# A nanobody against a pentatricopeptide repeat protein

The target was a pentatricopeptide repeat-containing protein from Pentapetalae, possibly a single domain of it.

Target sequence: MVEHGCTIDVSIYGALITGFCQNERLEEAQGLVHHMKERGMSPSEDIYNSLLDCCCKLGVYAEAVRLVDVMVENGLLPLLESYKLLVCGLYIEGSNEKAKAVFHGVLSCGYNYDEVAWKVLIDGLLKRDLVDECSELLDIMEEKGCQPNPQTYSLLIEGLERT

Starting nanobody, numbered sequentially along the chain: QVQLQESGGGLVQAGGSLRLSCAASGRISGIRVVGWFRQAPGKEREFVAAILWNGDDTNYADSVKGRFTISRDNAKNTVYLQMNSLKPEDTAVYYCAAASRIRPGRYKAYWGQGTQVTVSS

Folding the sequences together gives this model.
């Protein structure tokens, strides 16, 4: 209901929040999310993914983990690129158990296991020379029976060789 | 240790067929995938095909799809590459490779010595 002015709709909130996130203005984006919720509107999957990407790029990993939990609880899908940044960031800061917990969540999201291996293990961890961490996550995939395609598997194992 | 022995290479005319074999021996329980790669003179080694050691999933390079078939004989610990409709462009040294998990957290690739395939026009 409009009383004295225009009602800002979900698309306008989305554009503003995405714009702030793209400019690494996380606090301002969060303020708009708060205002959006106060007016009875729920952020879209795209809005949550914009916030998540912003948190990961700024290294605000505690908030990134919280956003992932909220998205999953609400049936929303975090982007695989964001999962990559989060897992890698958690390992780099030394939060290995949290990184493994997030990775277990990645395997439960319904992403193709080949895409997970390529994005998180190869493009993420191996490119950052995080070989031990990559082996650890590959062990998790092995234990859960989550196999990538044979070609990706071969490339992954070649990258894990330390000699 | 995993040892790989390729066989079945040779000279064949365009349009012909060859079957390559890769027999695995040693500590084969750790093998996860076996693949074929090839290297033509003056070119980088390229992927041809791969198969899971304990499954039926396969992958093929686009250049060989529909012409090459990878398969496995579990009783012989051997992986085959059936190459049909061969072209001069298929001329290369073909290498078998096995990607293995030696132990938790430790992975290694093993390579055969290669077998020459020559396709004449």
């Amino acid at each position: 209901m409009v009383e004295h002015g225009c009602t800002i709709d979900v698309s306008i909130y989305g554009a503003l929040i995405t714009g702030f996130c793209q400019n690494e203005r996380l606090e301002e984006a969060q303020g708009l999310v708060h205002h959006m919720k106060e007016r009875g509107m729920s952020p879209s999957e795209d809005i949550y993914n914009s916030l998540l990407d912003c948190c990961c790029k700024l290294g605000v990993y505690a908030e990134a983990v919280r956003l992932v939990d909220v998205m999953v609880e609400n049936g929303l899908l975090p982007l695989l690129e964001s999962y990559k940044l989060l897992v890698c960031g958690l390992y780099i800061e030394g939060s290995n158990e949290k990184a493994k917990a997030v990775f277990h969540g990645v395997l439960s999201c319904g992403y193709n296991y080949d895409e997970v291996a390529w994005k998180v293990l190869i493009d993420g961890l191996l490119k950052r020379d995080l070989v031990d961490e990559c082996s650890e996550l590959l062990d998790i995939m092995e234990e859960k029976g989550c196999q990538p395609n044979p070609q990706t598997y071969s490339l992954l194992i070649e990258g894990l060789e330390r000699t | 240790q995993v040892q790989l022995q390729e066989s079945g290479g040779g000279l064949v005319q365009a349009g012909g067929s060859l079957r390559l074999s890769c027999a695995a021996s040693g500590r084969i329980s750790g093998i996860r995938v076996v693949g074929w790669f090839r290297q033509a003179p003056g070119k980088e080694r390229e992927f041809v095909a791969a198969i899971l050691w304990n499954g039926d999933d396969t992958n093929y390079a686009d250049s060989v799809k529909g012409r090459f078939t990878i398969s496995r004989d579990n009783a012989k610990n051997t992986v085959y590459l059936q190459m049909n409709s061969l072209k001069p462009e298929d001329t290369a040294v073909y290498y078998c490779a096995a990607a293995s998990r030696i132990r938790p957290g430790r992975y290694k690739a093993y390579w055969g010595q290669g077998t020459q395939v020559t396709v004449s026009s």

All structures and binding effects described here were computed predictions, and none should be taken as an experimental finding.

## CDR3 and CDR1 on the helical face

The first candidate changed the binder's tyrosine 107 to valine, in CDR3. What this edit did, basically, was reduce predicted binding. Tyr107 had rested against the target's Ser135, Leu138 and Leu160 and formed a hydrogen bond to Asp139. With valine, the complex could not be modelled reliably. A short side chain without a hydroxyl probably could not span a site that was both hydrophobic and polar.

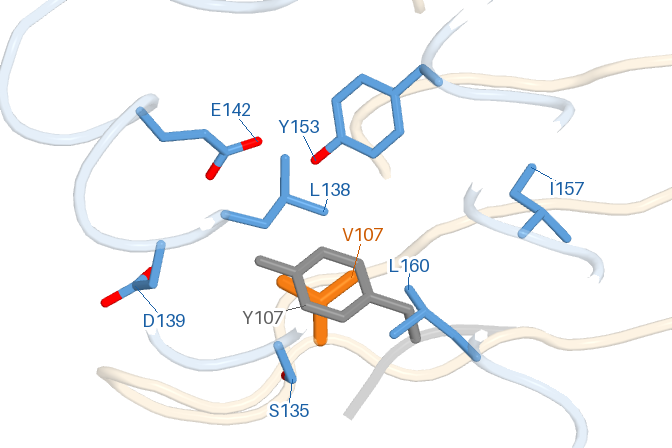
Tyrosine 107 to valine near target Ser135, Leu138, Asp139 and Leu160, with the old side chain gray, the new one orange and target residues blue. Throughout, dashed lines are the polar contacts of just the one model drawn; only those that persist from model to model count as bonds in the text.

Next came valine 33 to proline, in CDR1. Its predicted interface with the target was likely worse than that of the running best. Val33 had touched the target's Pro150 and Tyr153, whereas the variant found no dependable placement. Proline restricts the backbone and removes an amide hydrogen, so it may have distorted the loop.

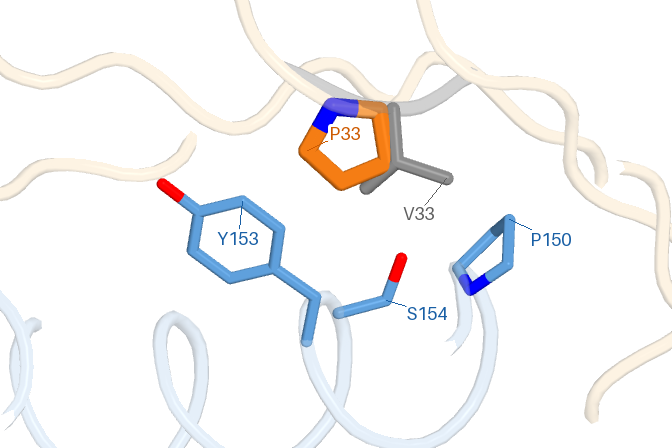
Valine 33 to proline, with target Pro150, Tyr153 and Ser154.

Another candidate combined alanine 50 to serine in CDR2 with tyrosine 107 to phenylalanine and alanine 109 to isoleucine in CDR3. In simulations of the complex, it was predicted to bind far less favorably than the running best. Ala50 had sat against the target's Pro150, and Ala109 had only grazed Ile157 and Glu161. No trustworthy arrangement emerged. Losing the Tyr107 hydroxyl that bonded to Asp139 was one plausible cause, but the three edits could not be separated.

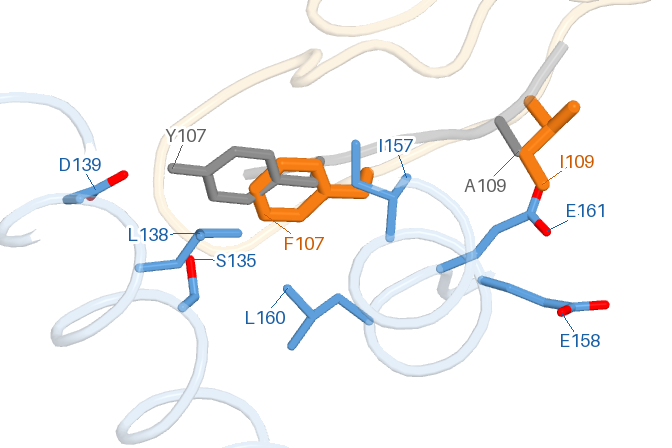
Tyrosine 107 to phenylalanine and alanine 109 to isoleucine, with target Ser135, Asp139, Ile157 and Glu161.

As for alanine 99 to leucine with arginine 101 to lysine, both in CDR3, this candidate was predicted to bind more tightly. Ala99 had reached only the target's Ile157, while leucine also met Tyr153 and Leu160. Lys101 kept the salt bridge to Asp139 and added one to Glu142. The binder's Ala97 picked up Ile157, and Tyr107 let go of Leu160. Fuller hydrophobic packing and better charge pairing could each have contributed. Both edits entered the running best.

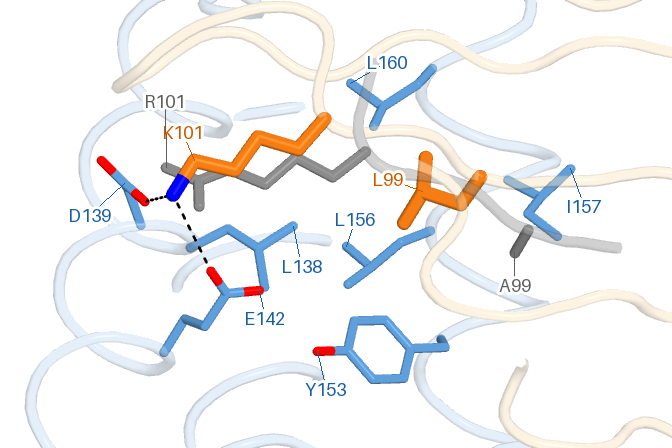
Alanine 99 to leucine and arginine 101 to lysine, with target Asp139, Glu142, Tyr153, Ile157 and Leu160.

## The patch around Pro150 and Tyr153

The next edit was leucine 52 to tyrosine, in CDR2. Its effect was to boost predicted binding. Leucine had covered the target's Pro150 and Tyr153. Tyrosine kept both, extended to Gln147 and Asn149, and formed a hydrogen bond to the backbone of Pro148. The longer, polar-tipped side chain seemed to suit this target loop. Elsewhere, the binder's Tyr107 gained contact with Glu142 as Lys101 lost its salt bridge there. Tyr52 was carried forward.

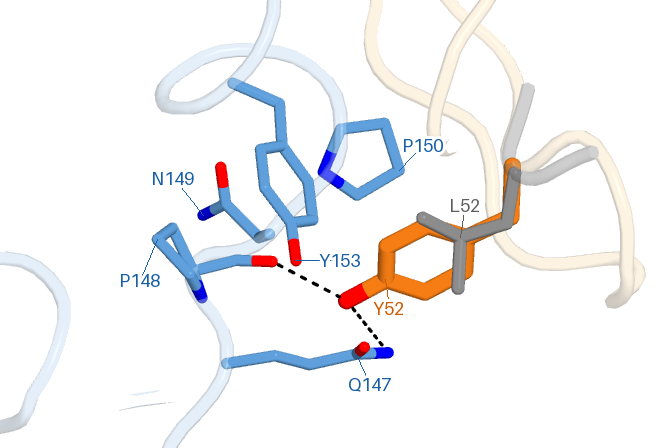
Leucine 52 to tyrosine, with target Gln147, Pro148, Asn149, Pro150 and Tyr153.

With valine 33 to leucine, the modelled interface was likely worse than that of the running best. Leucine retained the target's Pro150 and Tyr153 and added Ser154. Salt bridges also appeared from the binder's Lys101 to Glu142 and from Arg106 to Asp132, although Arg32 came off Tyr153. These changes did not clearly explain the result. Crowding in a patch shared with the bulky Tyr52 was one possibility.

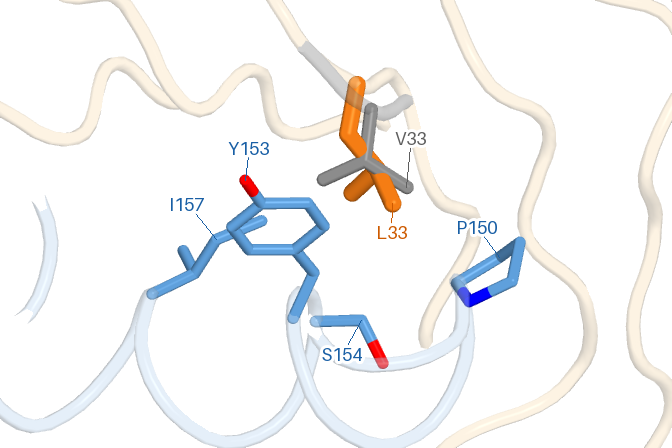
Valine 33 to leucine, with target Pro150, Tyr153, Ser154 and Ile157.

## The acidic side at Asp139 and Glu142

In simulations, the candidate carrying arginine 32 to asparagine, in CDR1, was predicted to bind less favorably than the running best. Arg32 had lain against the target's Glu142 and Tyr153 and formed a salt bridge with Glu142. Asparagine offered only a hydrogen bond to that glutamate. The binder's Leu99 regained Leu160, but this apparently did not make up for the lost charge and reach.

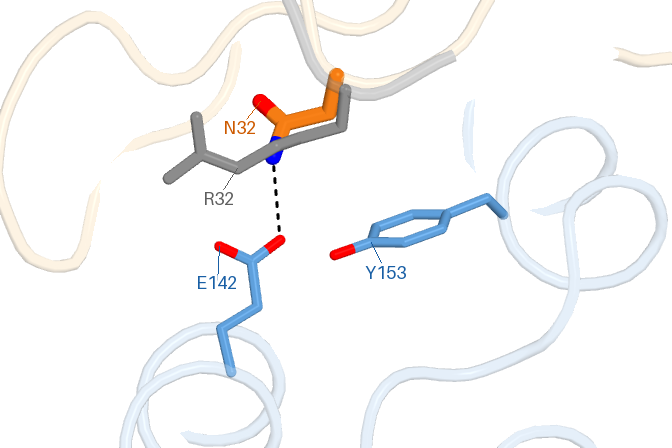
Arginine 32 to asparagine, with target Glu142 and Tyr153.

Turning to tyrosine 107 to glutamate, the prediction was far looser binding. In the running best, Tyr107 contacted the target's Ser135, Leu138, Asp139 and Glu142 and formed hydrogen bonds to both acids. Glutamate kept the packing against Ser135 and Leu138 and a backbone hydrogen bond to Ser135, but brought a negative charge close to Asp139. Repulsion probably compounded the loss of the ring and its bonds, even though the binder's Arg32 gained a salt bridge to Asp139.

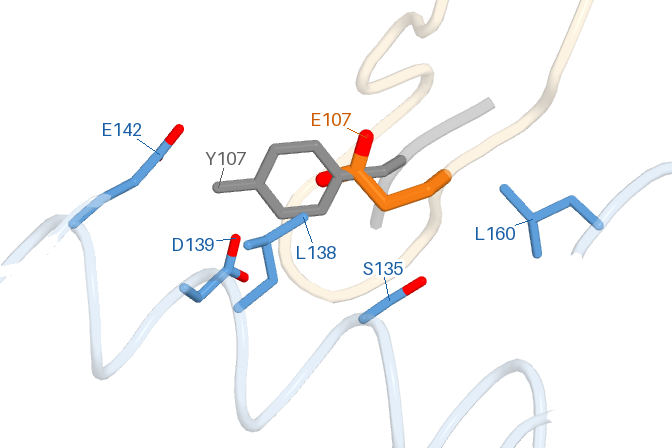
Tyrosine 107 to glutamate, with target Ser135, Leu138, Asp139 and Glu142.

## The rim at Pro150 and Gln151

What asparagine 59 to valine did, in CDR2, was weaken predicted binding. Both side chains touched the target's Pro150 and Gln151, but only asparagine could form a hydrogen bond to the Gln151 backbone. The binder also lost the contacts of Asp57 with Pro150 and of Arg32 with Tyr153, while Arg106 paired with Asp132. The small amide may have helped seat this edge of the interface.

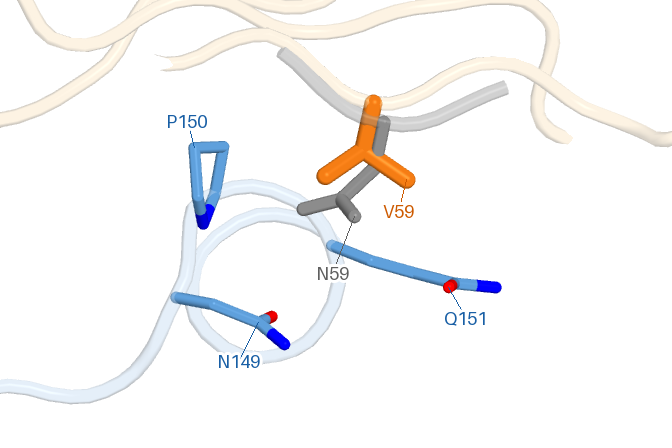
Asparagine 59 to valine, with target Asn149, Pro150 and Gln151.

The following candidate paired valine 33 to alanine with tyrosine 52 to asparagine. Its computed interface was likely worse than that of the running best. Ala33 held the target's Tyr153 but lost Pro150. Asn52 touched both, yet gave up Gln147, Asn149 and the bond to Pro148. The binder's Asn59 also lost its hydrogen bond, and framework Arg45 its salt bridge to Glu158, against some new packing around Leu156, Ile157 and Leu160. Shrinking both side chains probably left the patch underfilled.

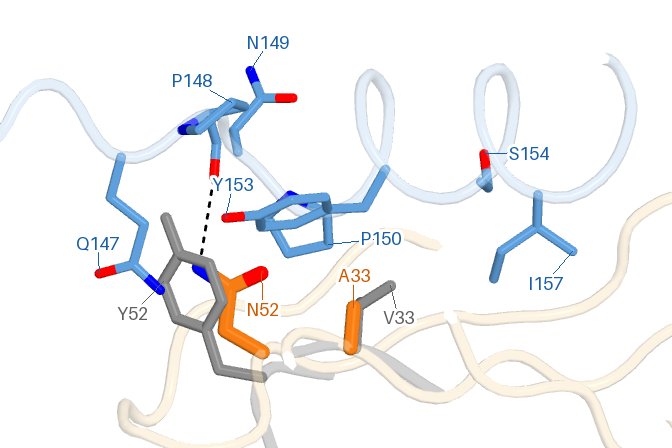
Tyrosine 52 to asparagine and valine 33 to alanine, with target Gln147 through Pro150 and Tyr153.

When valine 33 to phenylalanine was simulated together with asparagine 59 to glutamine, the variant's computed binding was far less favorable than that of the running best. Despite its size, Phe33 touched only the target's Tyr153. Gln59 kept Pro150 but lost Gln151 and the backbone hydrogen bond. The binder's Arg32, Tyr52 and Asp57 each shed a contact too. The larger side chains may have pushed the loops out of place, though neither was tested alone.

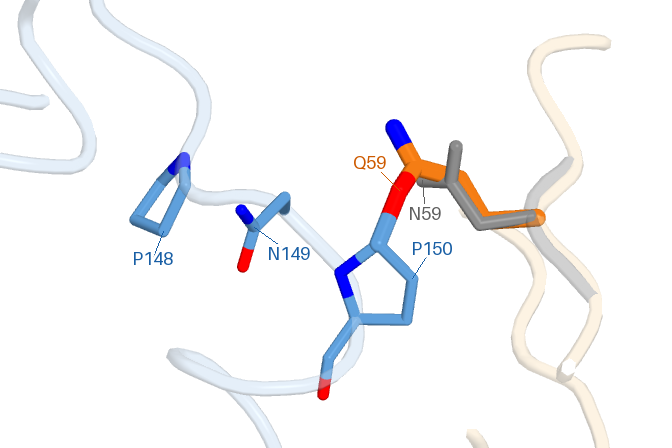
Asparagine 59 to glutamine beside target Pro148, Asn149 and Pro150, with the old binder laid onto the new pose.

## CDR3 from Ser135 to Glu161

Three CDR3 edits came together next: leucine 99 to alanine, arginine 106 to lysine and lysine 108 to tyrosine. This candidate was expected to bind far more loosely. Leu99 had contacted the target's Tyr153 and Ile157, Arg106 had only brushed Asp132 and Ser135, and Lys108 had no stable partner. The variant could not be placed with confidence. Lost leucine packing may have mattered, but the starting design had bound in the model with Ala99, so that was unlikely to be the whole explanation.

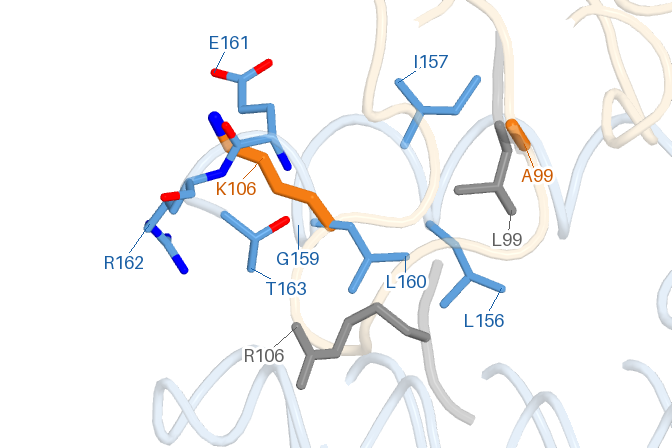
Leucine 99 to alanine and arginine 106 to lysine, with target Leu156, Ile157, Leu160 and Glu161, the variant laid onto the earlier design's pose.

Glycine 105 to alanine with tyrosine 107 to asparagine had the effect of sharply reducing predicted binding. Ala105 preserved the backbone hydrogen bond to the target's Asp139 and added contact with Glu136. Asn107 held only Ser135, losing Leu138, Asp139 and Glu142. That retreat was the more visible cause, although replacing glycine could also have strained the loop.

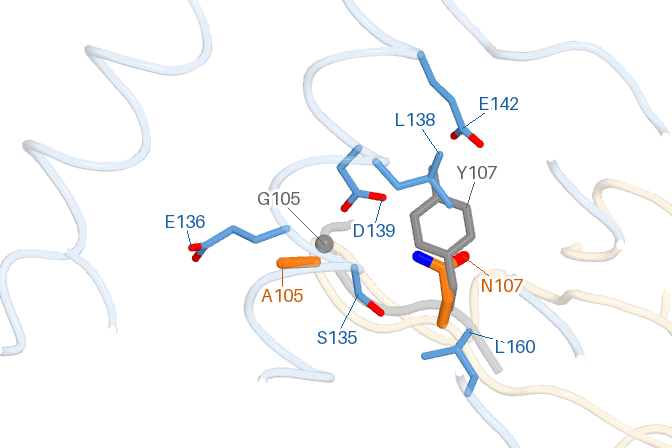
Tyrosine 107 to asparagine and glycine 105 to alanine, with target Ser135, Glu136, Leu138, Asp139 and Glu142.

For tyrosine 52 to glycine, proline 104 to serine and tyrosine 107 to glutamine together, the predicted interface was likely far worse than that of the running best. No credible complex was obtained. Pro104 had been only marginally in touch with the target's Asp139, but the two tyrosines had covered the loop from Gln147 to Pro150 and the helix from Ser135 to Glu142. Removing both rings probably weakened two separate parts of the interface at once.

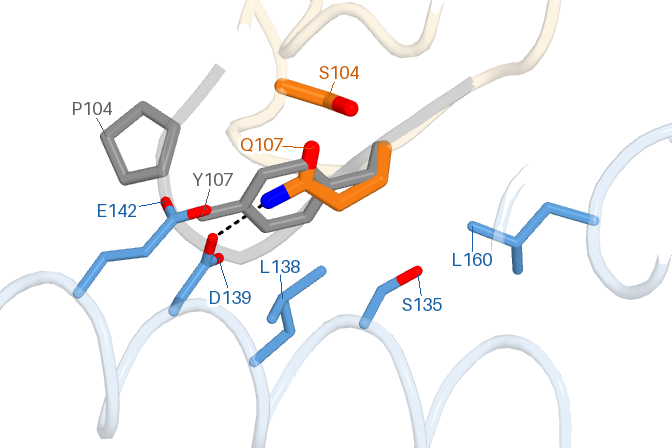
Tyrosine 107 to glutamine and proline 104 to serine, with target Ser135, Leu138, Asp139 and Glu142.

Another variant carried alanine 50 to leucine, tyrosine 107 to histidine and alanine 109 to asparagine. In simulations it was predicted to bind far less favorably than the running best. Leu50 extended from the target's Pro150 to Tyr153 and Ser154, while the binder's Val33 lost Pro150 and Arg32 lost Tyr153. His107 formed hydrogen bonds to Ser135 and Glu142 but not to Asp139. Asn109 traded packing against Ile157 for a bond to its backbone and contact with Glu161. Contacts remained plentiful and did not account for so large a drop.

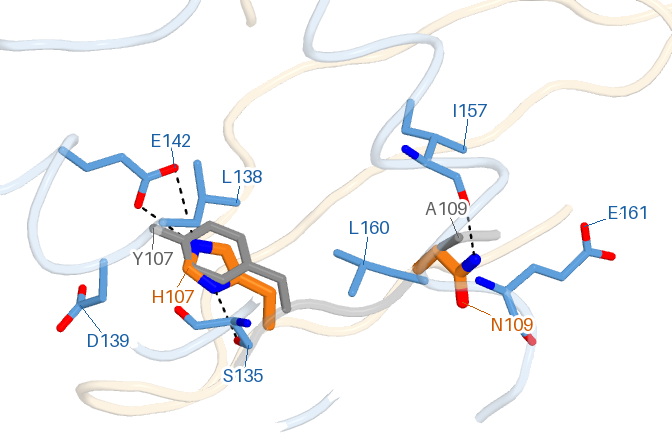
Tyrosine 107 to histidine and alanine 109 to asparagine, with target Ser135, Asp139, Glu142, Ile157 and Glu161.

## The Pro150 patch and the Leu160 edge

Regarding valine 33 to leucine, tyrosine 52 to leucine and lysine 108 to glutamate, this candidate was predicted to bind more tightly and became the running best. Leu33 covered the target's Pro150 and Tyr153, as valine had. Leu52 kept Gln147, Pro150 and Tyr153 but surrendered Asn149 and the bond to Pro148. Glu108 only skimmed Leu160. Elsewhere on the binder, Lys101 regained Glu142, Leu99 reached Leu156 and Phe37 met Ile157, while some other framework contacts were lost.

Leucine 33 had lowered predicted binding beside Tyr52, and Leu52 had earlier been outdone by tyrosine. The two leucines may have fitted better as a pair, or Glu108 may have helped indirectly. No candidate separated these possibilities.

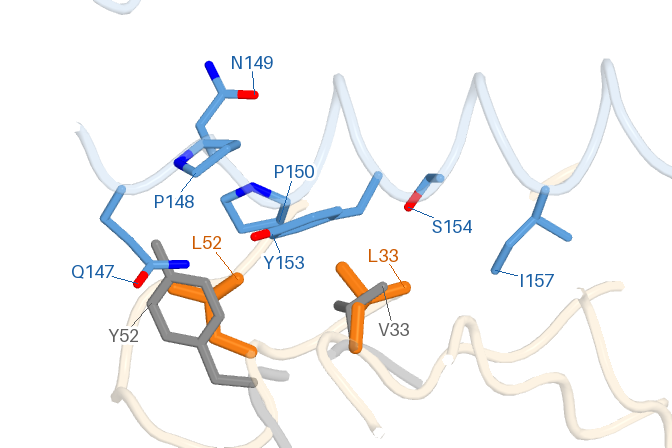
Tyrosine 52 to leucine and valine 33 to leucine, with target Gln147, Pro150, Tyr153 and Ser154.

## The overall design

That last candidate was the overall best, with a confidently modelled interface and far better predicted binding than the start. It differed by valine 33 to leucine, alanine 99 to leucine, arginine 101 to lysine and lysine 108 to glutamate. Position 52 had returned to its original leucine.

Final sequence: QVQLQESGGGLVQAGGSLRLSCAASGRISGIRLVGWFRQAPGKEREFVAAILWNGDDTNYADSVKGRFTISRDNAKNTVYLQMNSLKPEDTAVYYCAALSKIRPGRYEAYWGQGTQVTVSS

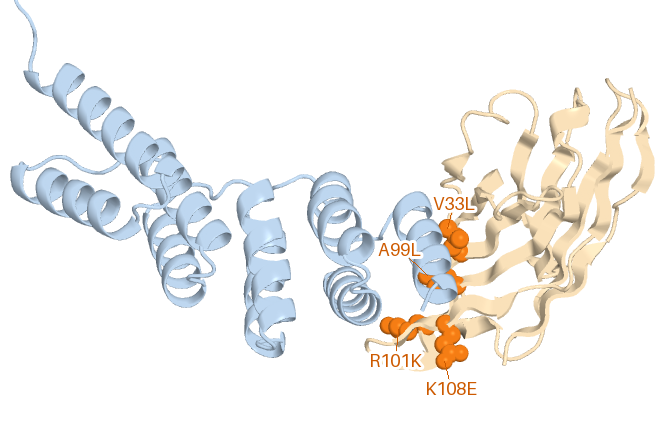
The whole final complex, with the target pale blue, the binder pale orange and side chains that differ from the start as orange spheres.

## What the target wanted

On the target's acidic side, the predictions favored positive and hydrogen-bonding partners: Arg32 against Glu142, Lys101 between Asp139 and Glu142, and the Gly105 backbone against Asp139. Binder position 107 favored tyrosine, with its ring against Leu138 and its hydroxyl available to the nearby acids. Every candidate that replaced it fared worse, although only valine and glutamate were tested alone.

On the hydrophobic side, the predictions favored Leu99 against the target's Tyr153, Leu156 and Ile157, and moderately sized nonpolar residues over Pro150 and Tyr153. Binder positions 33 and 52 were best considered together, since valine with tyrosine and leucine with leucine each appeared in an improved design. Asparagine was preferred at 59, beside Gln151, though its hydrogen bond was not evident in the final model.

The predictions argued against a negative charge next to Asp139, proline at 33, loss of the positive charge at 32, and shrinking or overfilling the side chains around Pro150.